The target is the transcription elongation factor GreA from Synergistota, or possibly one domain of it. The site combines its N-terminal segment, which runs from a loop into a strand, with loops from the C-terminal half of the chain.

Target sequence: MSMQRTQHDDVILMTKEGYQKLRAELIKLRSDGRSEISKQLEEARSFGDLSENAEYHAAKEAQAKLEARIQFLESQLSKAKIIDNDQIDTSQVTLGTKVTLKDLDLNKEFTYVIVNSEETDPNNHRISVSSPVGQAIIGKAVGDEVIARAPRGIRRLKILRIEI

The binder is a 123-residue nanobody that starts as: QVQLVESGGGLVQAGGSLRLSCAASESLSSFYWVGWFRQAPGPEREFVATILTRSGSAYYRNSVKGRFTISRDNAKNTVYLQMNNMKPEDTAVYYCAALELLSGSGTRARRYWGQGTQVTVSS

Co-folded model of the target and the binder:
């Protein structure tokens, strides 16, 4: 009677572009990354005893970082749920929304797409939900005014539009 | 402790109609969306329809647009799927699903599933 049951799974929301980016990184690390580490370890072992401690330990550290990144990406991708445009709620700021903000101190408008922290691309106006601006505006609606506490100071922002 | 309970499945003739219900154990507003997926014999559940709980906007798989309508009754914590002009290819186990956004980053979520209800469309 294990029923019942609340069947559930935990998922990590991301855009399609973000998923594809992480998948491409994983493939490269599994192939090129592992090959490079194997060469570094082989070279470290070819040195005499005096140099082996430093160079071998550096290569082992690099290996550990590589494998940790691979495991992280495998976990993220296995739990990923790509946000379909058909499932984005534009009545509030959520992951995947395109948000136009007015900086009330500068009297200037900025537009950002809100993304997972692994998908951040400031050059293309994609900011993380975990950034100071992202955290201030997540869940807010058009017309709301918020305060974001950024490293360079406090920003007063008004949400002008939320779209896909 | 979230529970989703489907009802309303059964046997229907091609061209007929059925209405599915999904009763949630808590307020629909605790979820980002509630919706329906279906699984025919085969490997995966396919999206059928969702309704966003804040806006009420509804979204549909292309093959059911114009035939199926998702709706809700917030007072009863219930989401409905009205299925009209049913076809044999609509035969499947229909699952209610709901997505809860976990607090903090807004990037983590929990997706709940009901037990499913069988819908069979005979020709």
């Amino acid at each position: 009677m294990s029923m019942q049951r609340t069947q559930h799974d935990d998922v990590i929301l991301m855009t399609k572009e973000g998923y594809q980016k992480l998948r491409a990184e994983l493939i490269k690390l599994r192939s090129d990354g592992r090959s490079e580490i194997s060469k570094q370890l082989e070279e470290a072992r070819s040195f005499g005893d005096l140099s082996e401690n430093a160079e071998y330990h550096a290569a082992k550290e690099a290996q550990a970082k590589l494998e940790a990144r691979i495991q992280f990406l495998e976990s993220q991708l296995s739990k990923a749920k790509i946000i379909d445009n058909d499932q984005i709620d534009t009545s509030q700021v959520t992951l995947g929304t395109k948000v136009t903000l007015k900086d009330l101190d500068l009297n200037k408008e900025f537009t950002y797409v809100i993304v997972n922290s692994e998908e951040t691309d400031p050059n293309n106006h994609r900011i993380s939900v975990s950034s100071p601006v992202g955290q201030a505006i997540i869940g807010k609606a058009v017309g709301d005014e918020v305060i974001a506490r950024a490293p360079r100071g406090i920003r007063r922002l008004k949400i002008l539009r939320i779209e896909i | 402790q979230v529970q989703l309970v489907e009802s309303g499945g059964g046997l229907v003739q091609a061209g007929g109609s059925l209405r599915l219900s999904c009763a949630a154990s808590e307020s629909l507003s605790s979820f980002y969306w509630v919706g329906w997926f279906r699984q025919a014999p085969g490997p995966e559940r396919e999206f059928v329809a969702t309704i966003l709980t804040r806006s009420g906007s509804a979204y549909y798989r292309n093959s059911v647009k114009g035939r199926f309508t998702i709706s809700r009754d917030n007072a009863k914590n219930t989401v409905y799927l009205q299925m009209n002009n049913m076809k044999p290819e609509d035969t499947a186990v229909y699952y209610c699903a709901a997505l809860e956004l976990l607090s903090g980053s807004g990037t983590r979520a929990r997706r709940y599933w009901g037990q499913g209800t069988q819908v069979t469309v005979s020709s």

Numbering is sequential along each chain and follows no antibody scheme. All structures and outcomes are predictions of the interface, and none has been tested by experiment.

At the start, the binder's CDR3 and following framework pair backbone to backbone with target Q7, D9, V11 and L13, while CDR1 and CDR2 meet the target loop spanning D86 to T94. Changes always refer to binder residues, and each trial is compared with the running best, initially the starting design.

The first trial combines Y59H in CDR2 with S105D in CDR3, and predicted affinity is essentially unchanged. Histidine stays against target D86 and adds a hydrogen bond to its backbone. D105 settles against target V129 as binder T107 loses that contact. Neither change is kept.

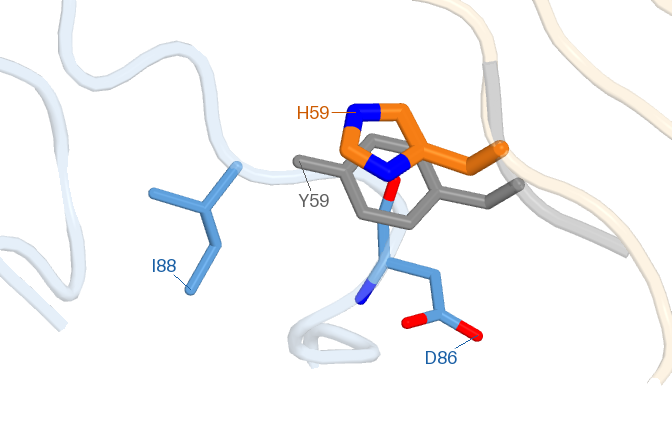
Y59H near target D86 and I88, with the old side chain gray, the new one orange and target residues blue. Each close-up shows one of several predicted models, with close polar atoms joined by dashes; a bond that most other predictions lack is treated as absent in the text.

With R111F in CDR3, the design is expected to be a stronger binder and becomes the running best. Arginine formed a salt bridge with target D9. Phenylalanine keeps the backbone bond to D9 but rests against target K81. A neutral ring may suit the lysine's hydrocarbon stem better than another positive charge does.

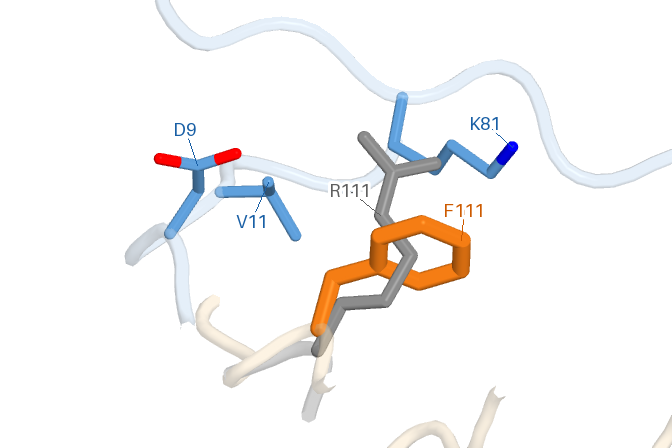
R111F with target D9, V11 and K81.

Pairing Y32S in CDR1 with L52D in CDR2 gives a large predicted loss. Y32 hydrogen-bonded to the backbone of target D89, and L52 lay against the same residue. The variant cannot be placed reliably, so its contacts are unknown, though a carboxylate beside D89 would plausibly be repelled.

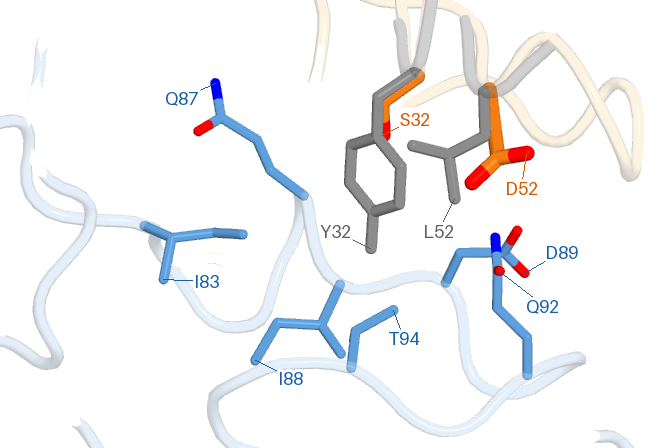
Y32S and L52D overlaid on the running best's pose, near target Q87, I88, D89 and T94.

S105D and Y112M, both in CDR3, make the design more likely to bind, by the model, and both are carried forward. D105 gains a contact with target V129, and methionine lies along target T6 and H8 as tyrosine did. Binder V2 and Q3 now hydrogen-bond to H8 and T6 respectively, perhaps because the flexible methionine makes room. Neither change is tested alone.

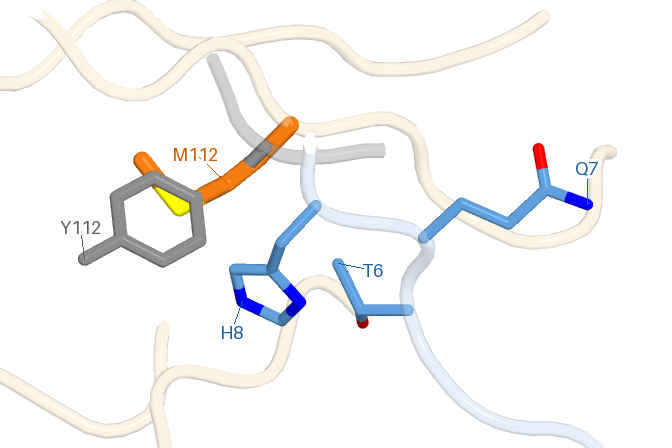
Y112M beside target T6, Q7 and H8.

The CDR3 changes G104A and T107V leave predicted affinity about level and are not adopted. Alanine, like glycine, only grazes target I138. Valine preserves threonine's backbone bond to target L13 and its contact with N116, suggesting that the hydroxyl is dispensable.

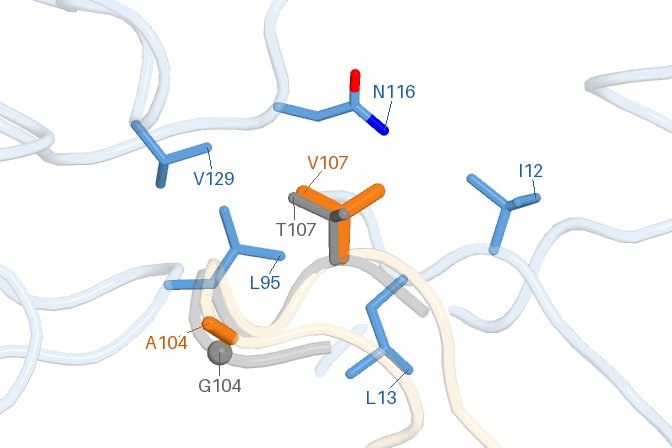
T107V and G104A, with target L13, L95, N116 and V129.

When T107S accompanies the reversion F111R, predicted affinity decreases sharply. Serine retains threonine's contacts. Arginine recovers the salt bridge to target D9 but brings its charge close to target K81, and the bonds from binder V2 to target H8 and binder Q3 to target T6 disappear. Repulsion would agree with the R111F result, although serine may contribute.

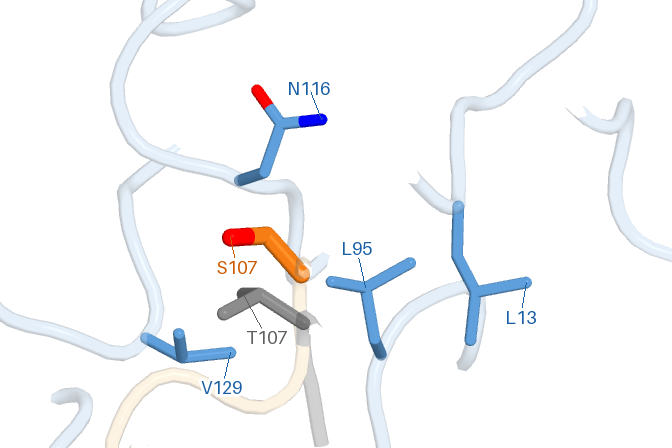
T107S with target L13, L95, N116 and V129.

R54N with S55D, in CDR2, is expected to give a weaker binder. The long arginine reached target Q92 and hydrogen-bonded to it, whereas asparagine bonds to D89 and S91 instead. D55 puts a negative charge near target D89, which serine only brushed. Lost reach and repulsion are both plausible causes.

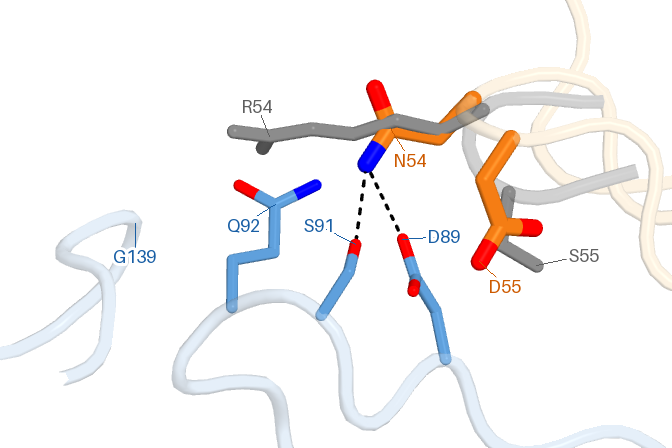
R54N and S55D among target D89, S91, Q92 and G139.

The CDR3 pair L99V and G104A makes the design much less likely to bind, by the model. Leucine rested on target L13, and the shorter valine has no consistent partner. A104 still only skims target I138 and was tolerated earlier, so the lost hydrophobic contact is the likelier cause.

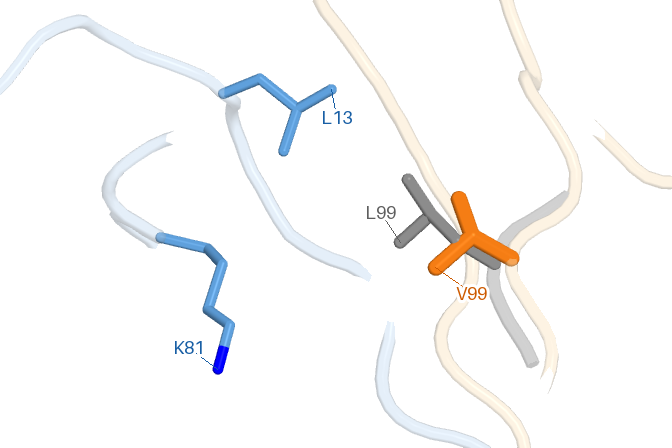
L99V near target L13 and K81.

Y32S with R110H in CDR3 produces no clear predicted gain or loss, and the running best stands. Serine gives up tyrosine's bonds to target D89 and T94. Histidine stays against target H8 but lacks arginine's salt bridge to D10. New hydrogen bonds from binder S55 to D89, and a contact between binder F111 and target V11, may compensate.

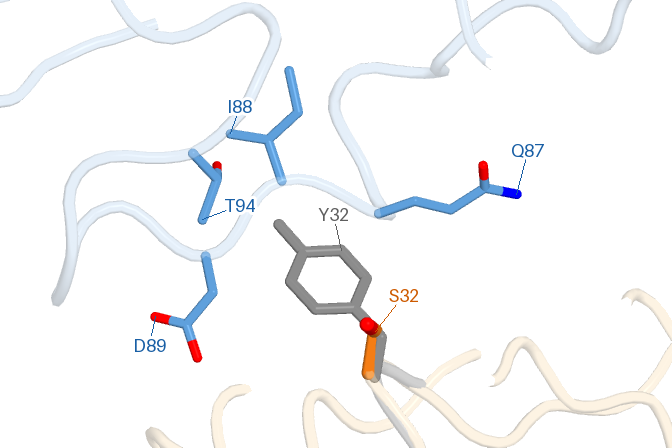
Y32S beside target Q87, I88, D89 and T94.

Combining R54Q in CDR2 with R108Y in CDR3 is expected to give a far weaker binder. R54 bonded to target Q92, while R108 made only glancing contact with target V11. No dependable arrangement emerges for the variant, so contacts cannot separate the two changes.

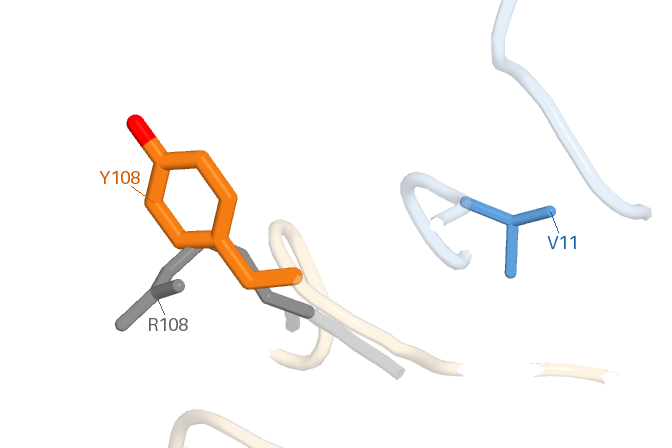
R108Y overlaid on the running best's pose, beside target V11.

For Y32L with G106S in CDR3, predicted affinity falls steeply. Leucine loses tyrosine's hydrogen bonds and merely brushes target Q87 and D89, while binder F47 and T50 let go of target D86. Serine, like glycine, hardly meets target L13 and L95. Since Y32S was tolerated, losing tyrosine is an incomplete explanation, and CDR3 may depend on glycine's flexibility.

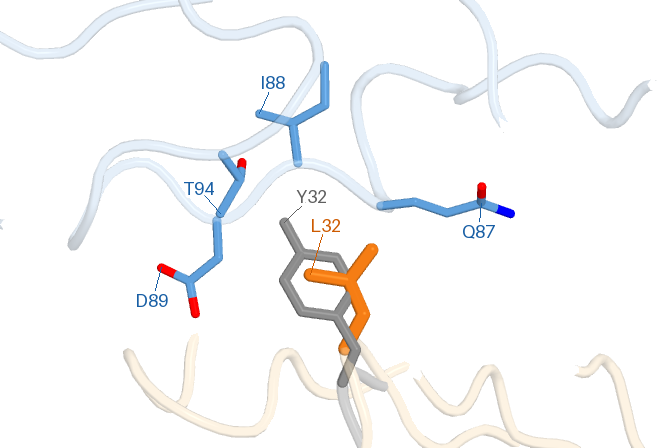
Y32L with target Q87, I88, D89 and T94.

L52D on its own brings a large predicted loss. Leucine's contact with target D89 gives way to a complex with no reliable placement. This change alone is therefore enough to account for the earlier result with Y32S, probably because it sets one carboxylate against another.

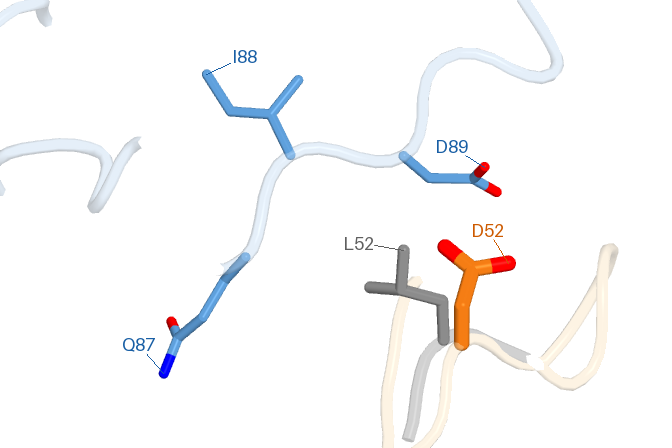
L52D near target Q87, I88 and D89.

W33G in CDR1 plus the reversion M112Y leaves the design far less likely to bind, by the model. Glycine removes the ring that lay against target Q87 and may also loosen CDR1. Tyrosine still touches target T6 and H8, but the V2 and Q3 bonds that arrived with methionine are lost. Either change could be responsible.

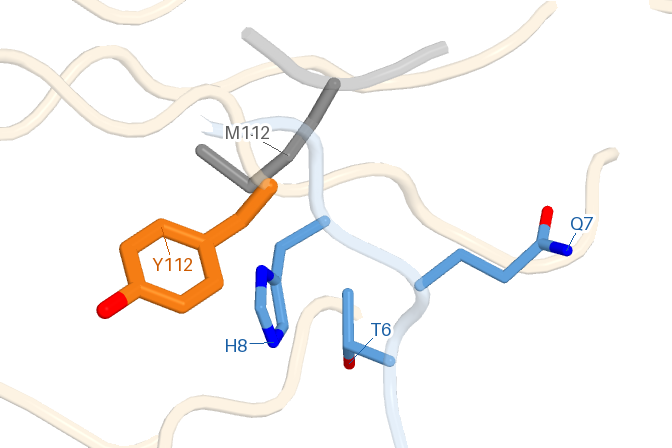
M112Y along target T6, Q7 and H8.

With G104Q and R110I in CDR3, the design is expected to bind about as well, and neither is retained. Position 104 remains at the fringe of target I138. Isoleucine keeps the contact with target H8, and binder F111 gains one with target V11. The salt bridge to target D10 again appears expendable.

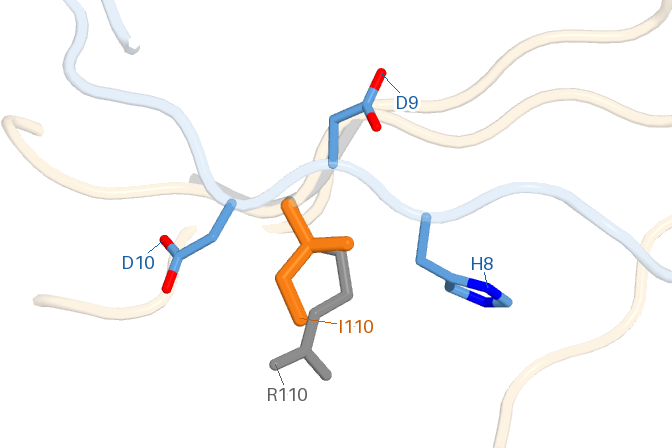
R110I with target H8, D9 and D10.

Y59N in CDR2 and D105Y in CDR3 together decrease predicted affinity. Asparagine stays against target D86, though binder T50 loses its bond there. Y105 leaves target V129, hydrogen-bonds to Q92 and touches T94, I138 and G139. This broader contact brings no net benefit, and the contacts do not clearly explain why.

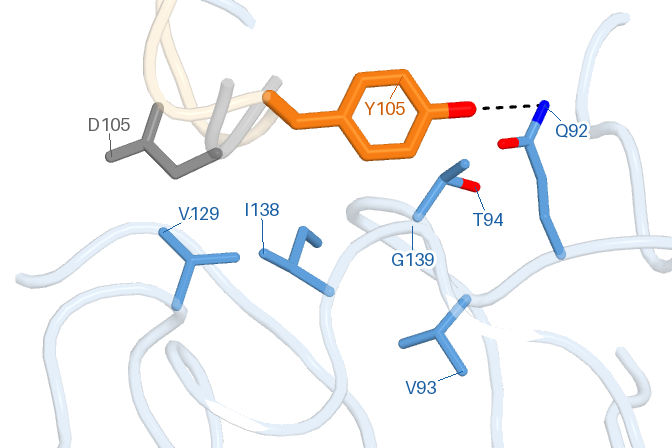
D105Y among target Q92, T94, V129, I138 and G139.

The combination of R54Q and M112Q is a predicted loss. Q54 cannot hold arginine's bond to target Q92. Q112 touches target H8 but no longer T6, and the V2 and Q3 bonds vanish again. The loss is milder than when R54Q accompanied R108Y, hinting that R108Y carried a cost of its own.

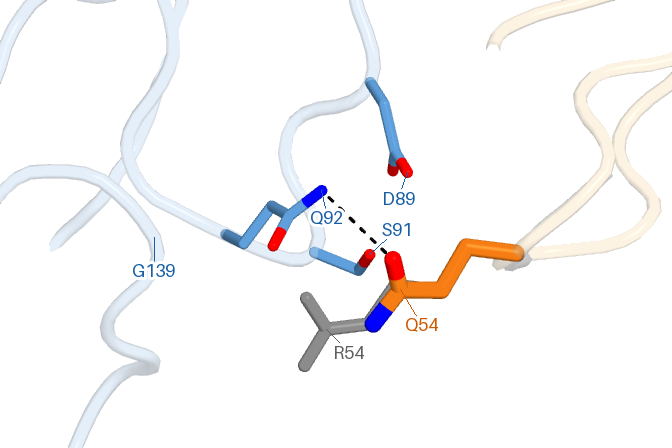
R54Q near target D89, S91, Q92 and G139.

Y32W alone makes the design less likely to bind, by the model. Tryptophan touches target L13, Q87 and T94 and bonds to the backbone of Q87, but gives up tyrosine's bonds to D89 and T94. Binder T107 also loses contact with target N116. The larger ring may crowd a space that accommodates tyrosine or serine.

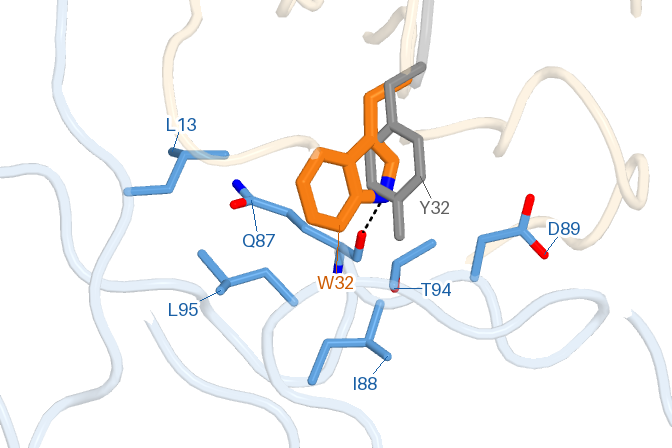
Y32W among target L13, Q87, D89, T94 and L95.

L52I and T53S in CDR2 yield a predicted gain, and both are kept. Isoleucine touches target Q87 as well as D89, and binder Y59 gains a hydrogen bond to the backbone of target I88. Position 53 has no lasting target contact before or after. A closer fit by the branched isoleucine is plausible, although serine could help by adjusting the loop.

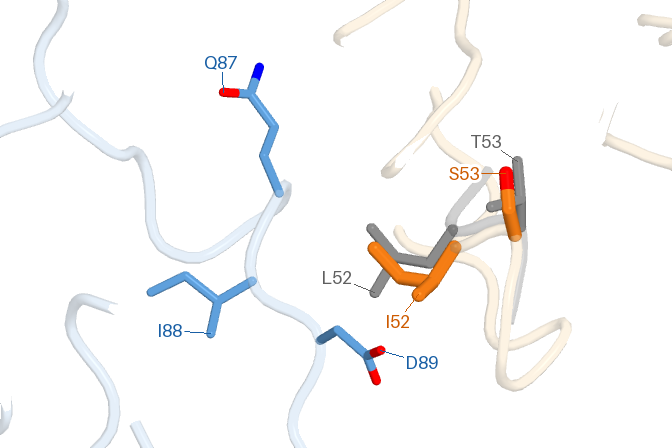
L52I and T53S beside target Q87, I88 and D89.

This variant is the best overall, carrying L52I, T53S, S105D, R111F and Y112M. Its interface is modelled with confidence, and it is expected to be a much stronger binder than the start.

Final sequence: QVQLVESGGGLVQAGGSLRLSCAASESLSSFYWVGWFRQAPGPEREFVATIISRSGSAYYRNSVKGRFTISRDNAKNTVYLQMNNMKPEDTAVYYCAALELLSGDGTRARFMWGQGTQVTVSS

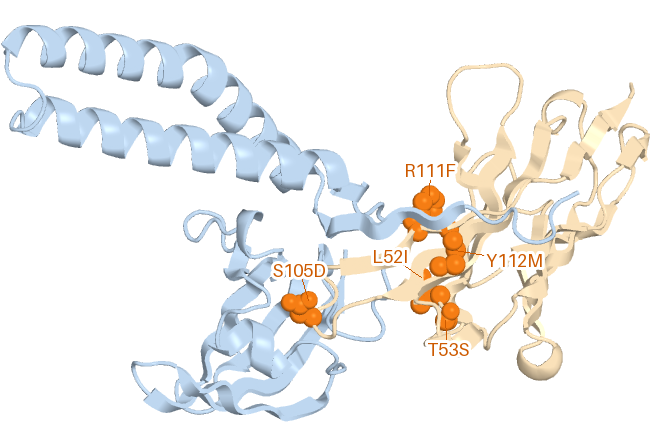
The final complex, with the target pale blue, the binder pale orange and side chains that differ from the start as orange spheres.

Along the target's N-terminal strand, the predictions favor backbone pairing through binder positions 107, 109, 111 and 113, supported by mostly nonpolar side chains. The clearest preference is phenylalanine over arginine at 111, beside target K81. Paired changes also point to leucine at 99 to reach target L13, and methionine at 112 beside H8. Position 110 touches H8 without seeming to need its charge, 107 accepts threonine or valine, and 104 is permissive.

At the target loop from D86 to T94, the predictions favor a branched hydrophobic residue at binder position 52, arginine at 54 to reach target Q92, and tyrosine over tryptophan at 32. Binder W33, Y59, G106 and R108 are sensibly retained, although they were only changed alongside other residues. The modelled results argue against acidic side chains facing target D89, positive charge beside target K81, and shortening the residues that reach L13, Q87 or Q92.